Biochemist: An arginine projects from a helix of our target, the bacterial regulatory protein RecX, and meets two aspartates of the starting minibinder.

The target is: MRPIERKVYGKIKEKGISMDDVLEIIDSTSKQEMKKSFQDDCLFQSDKYFAKTIINSLLRSRLIKQEGNRFFKNEKKKEKE

The starting binder is: QVIRFRVRAANGFSSDLRVVSVRKIGDFLEVVFIFNGRVYRYRFDVMNFSDEEIADLIKEILRNFGASDLMISYRQ

The two are predicted to dock like this:
């Protein structure tokens, strides 16, 4: 899990997180710190791409779920790791 | 499933940029191009991107390498 993905995941509270909230987290994150998370994927994308990539990674890992326009922590982790 | 994209520049590409292929393989967009003689290959997770968002991403990548006035066509 990329450092920025962990940061976003840690900020998800019971009310969930919106894509705008993810964009704010990215905007408040230095470009140097963002490069640590995405240097292998390309350095030339907008914050919108980074936001969607972070959310997609968390969705694929089943750490979050989408309900409407918000994303919530998925609390059904079991012994499958 | 593979979806191929055709990328055109209204005024042509600069001599230092050649687009090799742009394809969506499942949920992943692959962009391959040559810039100043070097091959660049990028893979992007575009799950839940609309077709318009994918086109915008392709344009953004190529604009960072000097392309302009880009038009994207979708193919299978």
């Amino acid at each position: 899990m990329r450092p920025i993905e962990r940061k976003v995941y840690g900020k998800i509270k019971e009310k969930g997180i919106s894509m705008d909230d993810v964009l704010e987290i990215i905007d408040s994150t230095s470009k140097q710190e963002m490069k640590k998370s995405f240097q292998d994927d390309c350095l030339f994308q907008s914050d919108k791409y980074f936001a969607k990539t972070i959310i997609n990674s968390l969705l694929r890992s089943r750490l979050i779920k989408q309900e409407g326009n918000r994303f919530f922590k998925n609390e059904k982790k079991k012994e499958k790791e | 499933q593979v979806i191929r994209f055709r990328v055109r520049a209204a005024n042509g590409f600069s001599s230092d940029l050649r687009v090799v292929s742009v394809r969506k393989i499942g949920d992943f967009l692959e962009v391959v191009f040559i810039f100043n003689g070097r091959v660049y290959r990028y893979r992007f997770d575009v799950m839940n991107f609309s077709d318009e968002e994918i086109a915008d991403l392709i344009k953004e990548i190529l604009r960072n390498f000097g392309a302009s006035d880009l038009m994207i066509s979708y193919r299978q």

Structural biologist: Every structure and binding effect here is inferred by computation, not observed.

Biochemist: How does F65V affect recognition of the target?

Structural biologist: Predicted recognition is essentially unchanged. On the binder's helix, Phe65 only grazes target Phe44, whereas valine rests against it. Binder Tyr42 also shifts from target Cys42 to Phe44. The starting design remains the incumbent, our best so far.

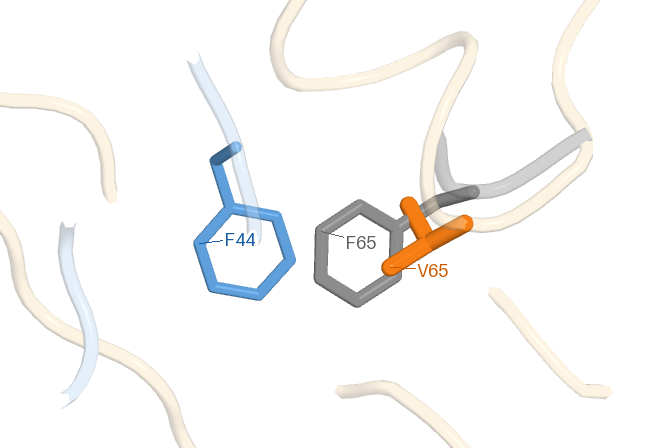
F65V beside target Phe44, with the old side chain gray, the new one orange and the target blue. Each close-up shows one of several predicted models, with close polar atoms joined by dashes; some don't hold up in repeat predictions, and the text doesn't count them.

Biochemist: What's the binding outcome of D27N?

Structural biologist: A predicted reduction. The binder's loop residue Asp27 forms a salt bridge with target Arg60. Losing that charge may be the cost, but the asparagine variant cannot be placed reliably.

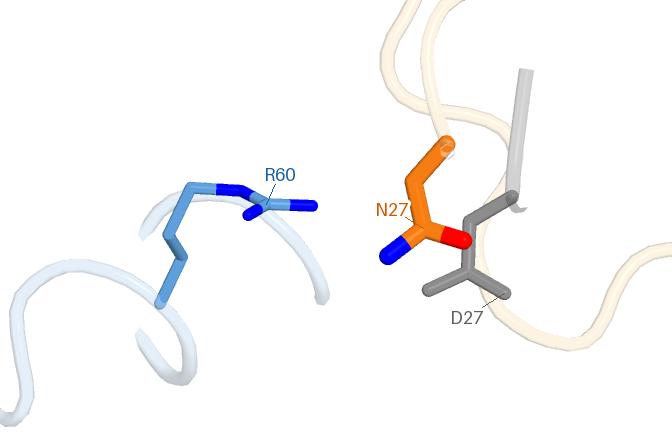
D27N beside target Arg60.

Biochemist: Does M47W reduce binding?

Structural biologist: No, modelled binding increases, making this the incumbent. Like methionine, tryptophan in this binder loop lies against target Asn56 and Arg60 and makes a backbone hydrogen bond to Asn56. Binder Asn48 gains bonds to target Lys52 and Asn56, although some packing disappears elsewhere. The broad ring may seat the loop better.

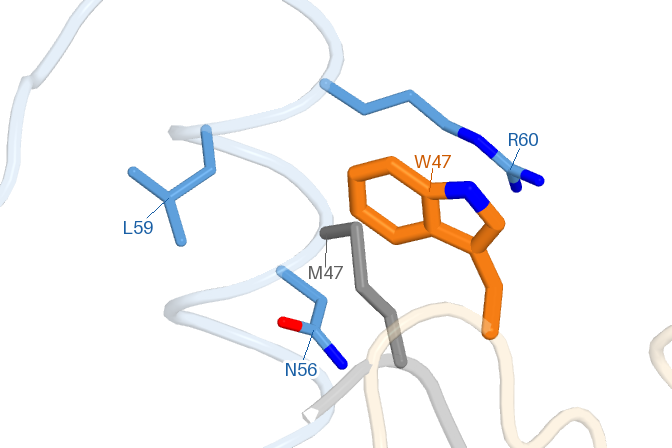
M47W with target Asn56, Leu59 and Arg60.

Biochemist: Would skipping F65V on this incumbent mean missing a better binder?

Structural biologist: No, it is expected to bind about the same. This time binder Phe65 packs against target Phe44 and valine makes no lasting contact, so that touch seems to matter little. Phenylalanine stays.

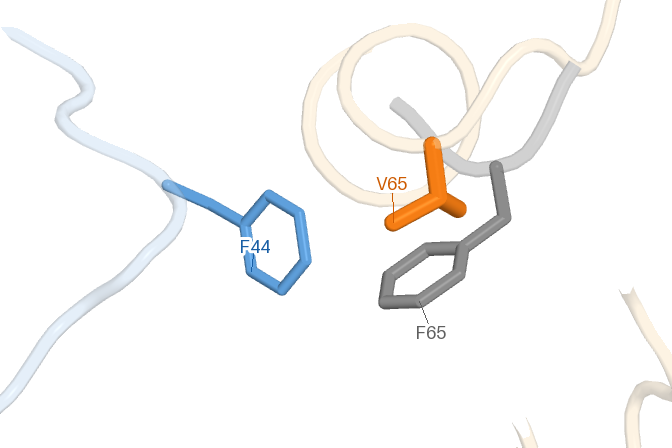
F65V beside target Phe44.

Biochemist: Can you help me understand the effect of N48S?

Structural biologist: Predicted recognition suffers. Serine keeps this loop position's hydrogen bonds to target Lys52 and Asn56 and adds a backbone bond to Asn56. However, binder Trp47 stops packing against Asn56, and binder Glu60 loses its bond to the backbone of target Ser46. Such losses may outweigh the gains.

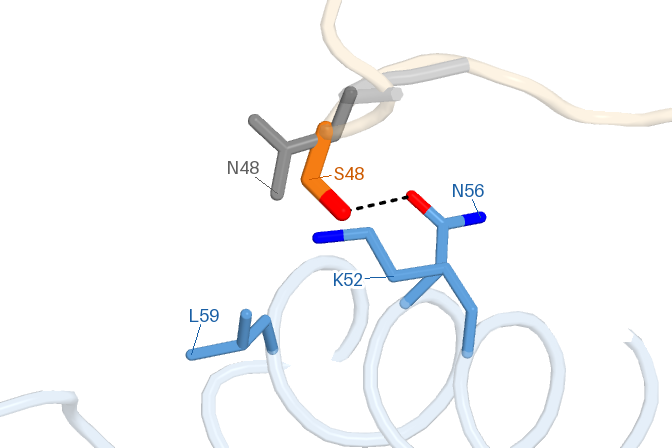
N48S with target Lys52, Asn56 and Leu59.

Biochemist: What comes of L57V?

Structural biologist: A computed improvement, which carries forward. Leucine and the smaller valine both reach from the binder's helix to target Tyr49, so the contacts don't explain the gain.

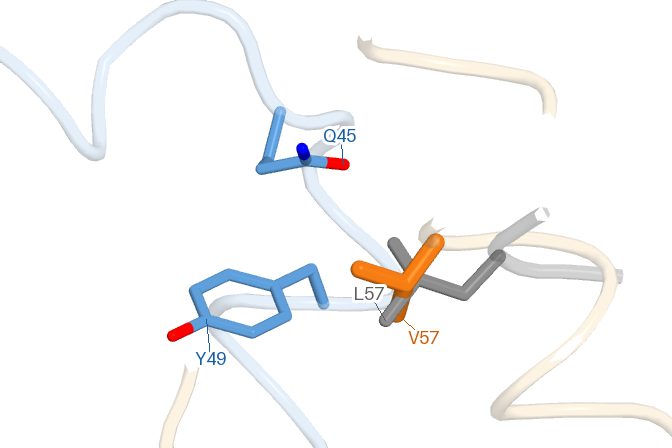
L57V with target Gln45 and Tyr49.

Biochemist: Does the binder mutation F44R weaken binding?

Structural biologist: No, predicted binding rises greatly, and this becomes the incumbent. Phenylalanine on the binder's fourth strand lies against target Gln45 and Tyr49. Arginine preserves that packing, adds Cys42, and hydrogen-bonds to Gln45 and the Asp41 backbone. Binder Glu60 also gains a bond to Gln45. A long stalk tipped with hydrogen-bond donors appears to suit this target loop.

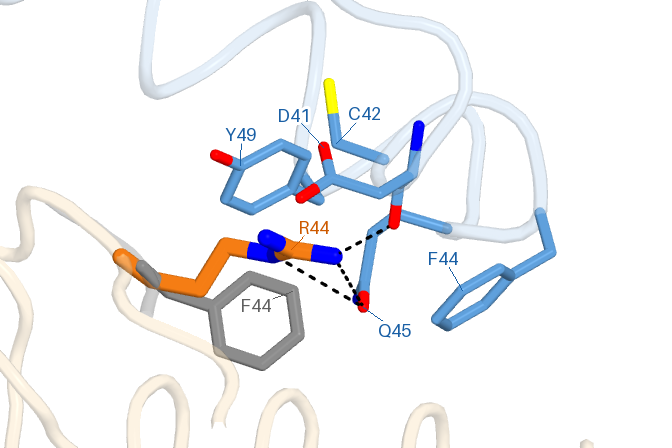
F44R with target Asp41, Cys42, Phe44, Gln45 and Tyr49.

Biochemist: If I drop E60R from the panel, do I miss a better binder?

Structural biologist: No, modelled binding declines. Glu60 on the binder's helix hydrogen-bonds to target Gln45 and Ser46. Arginine touches both without those bonds, and binder Arg44 loses its hold on Gln45. This spot probably needs a hydrogen-bond acceptor.

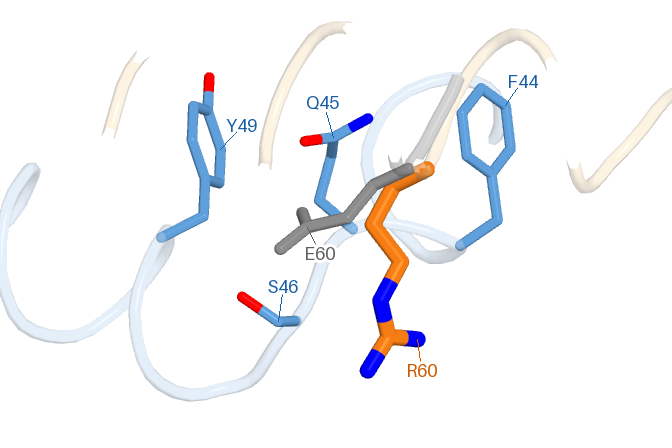
E60R with target Phe44, Gln45, Ser46 and Tyr49.

Biochemist: I wonder what R44I does to recognition.

Structural biologist: It suffers badly in the prediction. Isoleucine packs against target Phe44 and Tyr49, but its hydrocarbon side chain cannot replace arginine's bonds to Asp41 and Gln45. Binder Val57 also trades target Tyr49 for Phe44.

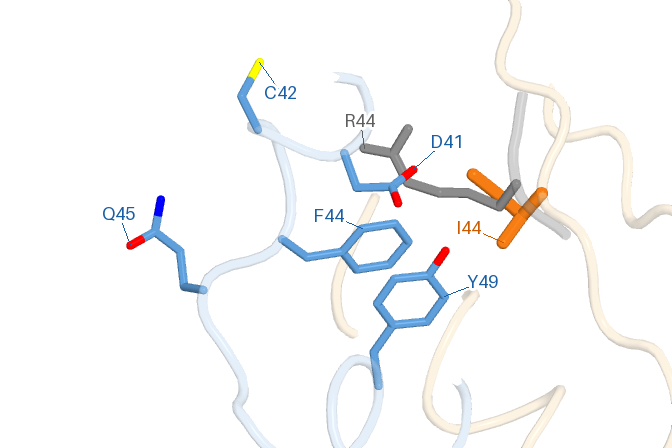
R44I with target Asp41, Cys42, Phe44, Gln45 and Tyr49.

Biochemist: What's the outcome of W47M?

Structural biologist: A large predicted reduction. In the incumbent, binder Trp47 covers target Leu59 as well as Asn56 and Arg60. Restoring methionine gives up Leu59, and binder Asn48 loses its bond to Asn56. That supports the idea that the ring's breadth holds the loop in place.

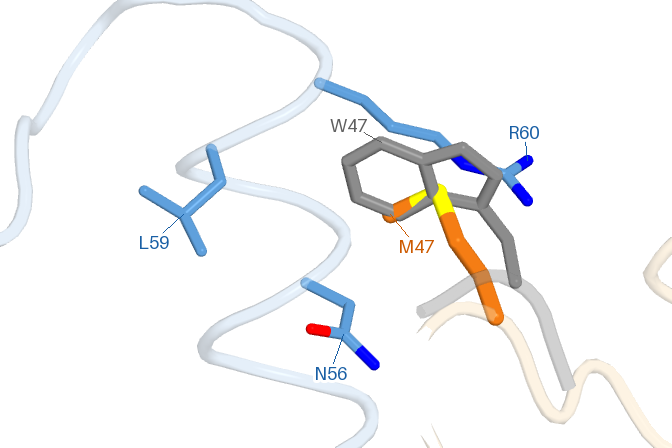
W47M with target Asn56, Leu59 and Arg60.

Biochemist: Does W47D lower binding?

Structural biologist: Yes, sharply, as modelled. No dependable pose emerges, so the new contacts are unknown. A small, charged aspartate presumably cannot replace tryptophan's packing across the target helix, even with target Arg60 nearby.

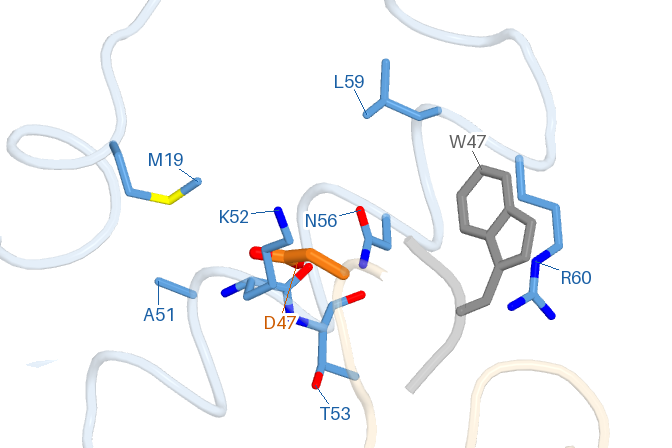
W47D laid onto the earlier design's pose, with target residues including Asn56, Leu59 and Arg60.

Biochemist: Would leaving out R44N cost me a better binder?

Structural biologist: No, expected binding falls steeply. Asparagine hydrogen-bonds to target Gln45 and Tyr49, but lacks arginine's packing and its bond to the Asp41 backbone. Polarity without reach seems insufficient.

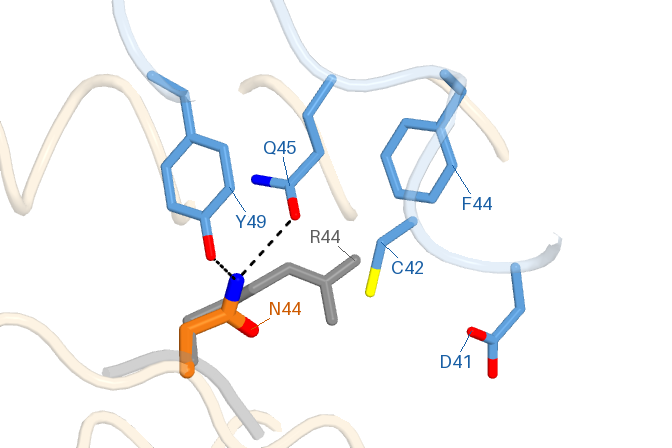
R44N with target Asp41, Cys42, Phe44, Gln45 and Tyr49.

Biochemist: How does recognition respond to D45S?

Structural biologist: It is predicted to suffer greatly. Asp45, on the binder's fourth strand, forms a salt bridge with target Arg60, which neutral serine cannot do. That is a plausible cause, though the variant's placement is uncertain.

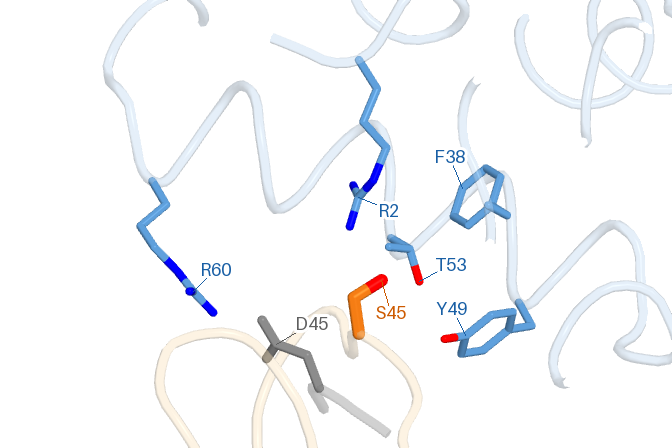
D45S laid onto the earlier design's pose, with target residues including Tyr49, Thr53 and Arg60.

Biochemist: And the binding outcome of N64H?

Structural biologist: No meaningful shift is predicted. Asparagine and histidine, both compact and polar, lean from the binder's helix onto target Phe44. The incumbent keeps Asn64.

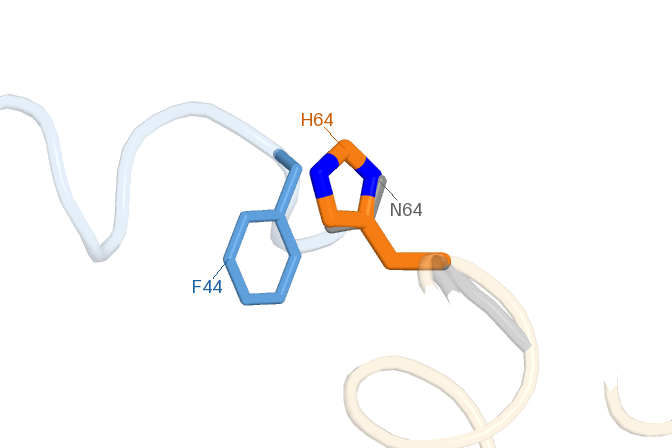
N64H beside target Phe44.

Biochemist: Does N64K reduce binding?

Structural biologist: Yes, computed binding drops heavily. A long, charged lysine may be poorly suited to asparagine's place against target Phe44, but without a trustworthy pose that remains a guess.

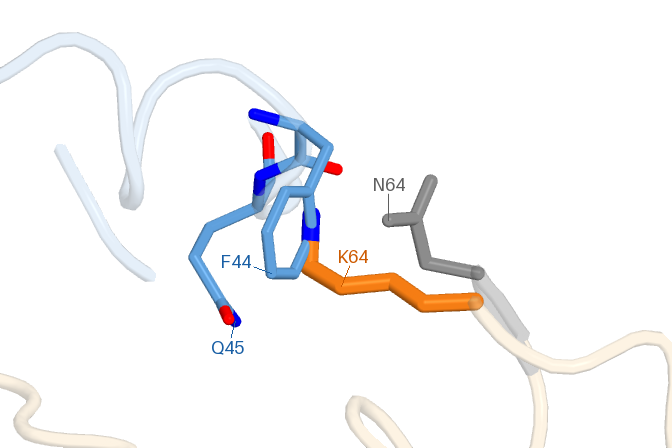
N64K laid onto the earlier design's pose, with target Phe44 and Gln45.

Biochemist: Would I overlook a better binder by omitting D45E?

Structural biologist: No, it is predicted to bind far worse. Glutamate keeps the charge that binder Asp45 offers target Arg60 but is one carbon longer. Geometry may therefore matter alongside charge, although the modelled complex is too uncertain to show how.

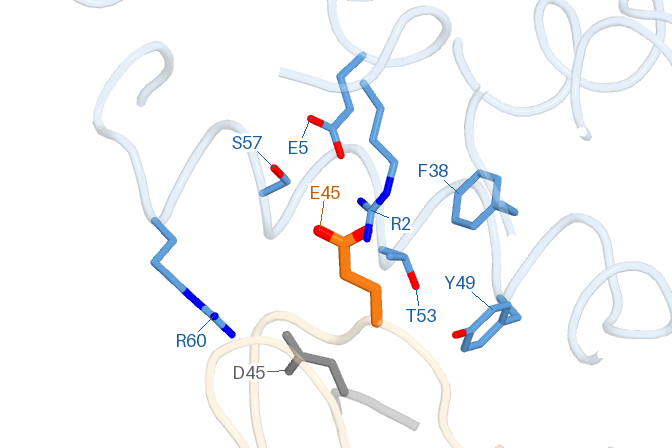
D45E laid onto the earlier design's pose, with target residues including Thr53, Ser57 and Arg60.

Biochemist: Which design comes out best overall?

Structural biologist: The one carrying M47W, L57V and F44R. It is predicted to bind far better than the start, with a confidently modelled interface.

Its sequence is: QVIRFRVRAANGFSSDLRVVSVRKIGDFLEVVFIFNGRVYRYRRDVWNFSDEEIADVIKEILRNFGASDLMISYRQ

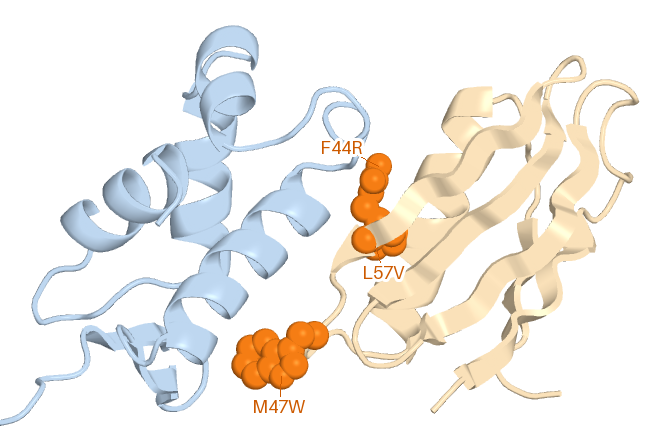
The whole final complex, with the target pale blue, the binder pale orange and the side chains that differ from the start as orange spheres.

Biochemist: So what does this target want from a binder?

Structural biologist: At the target's loop, the predictions favor binder Arg44, which both packs and donates hydrogen bonds, and binder Glu60, which accepts them from target Gln45 and Ser46. Along the target's helix, they favor the binder's Asp45 for pairing with Arg60, its broad Trp47 over Asn56, Leu59 and Arg60, and its Asn48 bonding to Lys52 and Asn56. Against target Tyr49, they prefer valine to leucine at binder position 57.

The binder appears to tolerate histidine at 64 and valine at 65. The predictions argue against short or purely hydrophobic side chains at 44, serine or glutamate at 45, smaller residues at 47, serine at 48, and positive charge at 60 or 64. In the starting design, they also disfavor neutralising Asp27.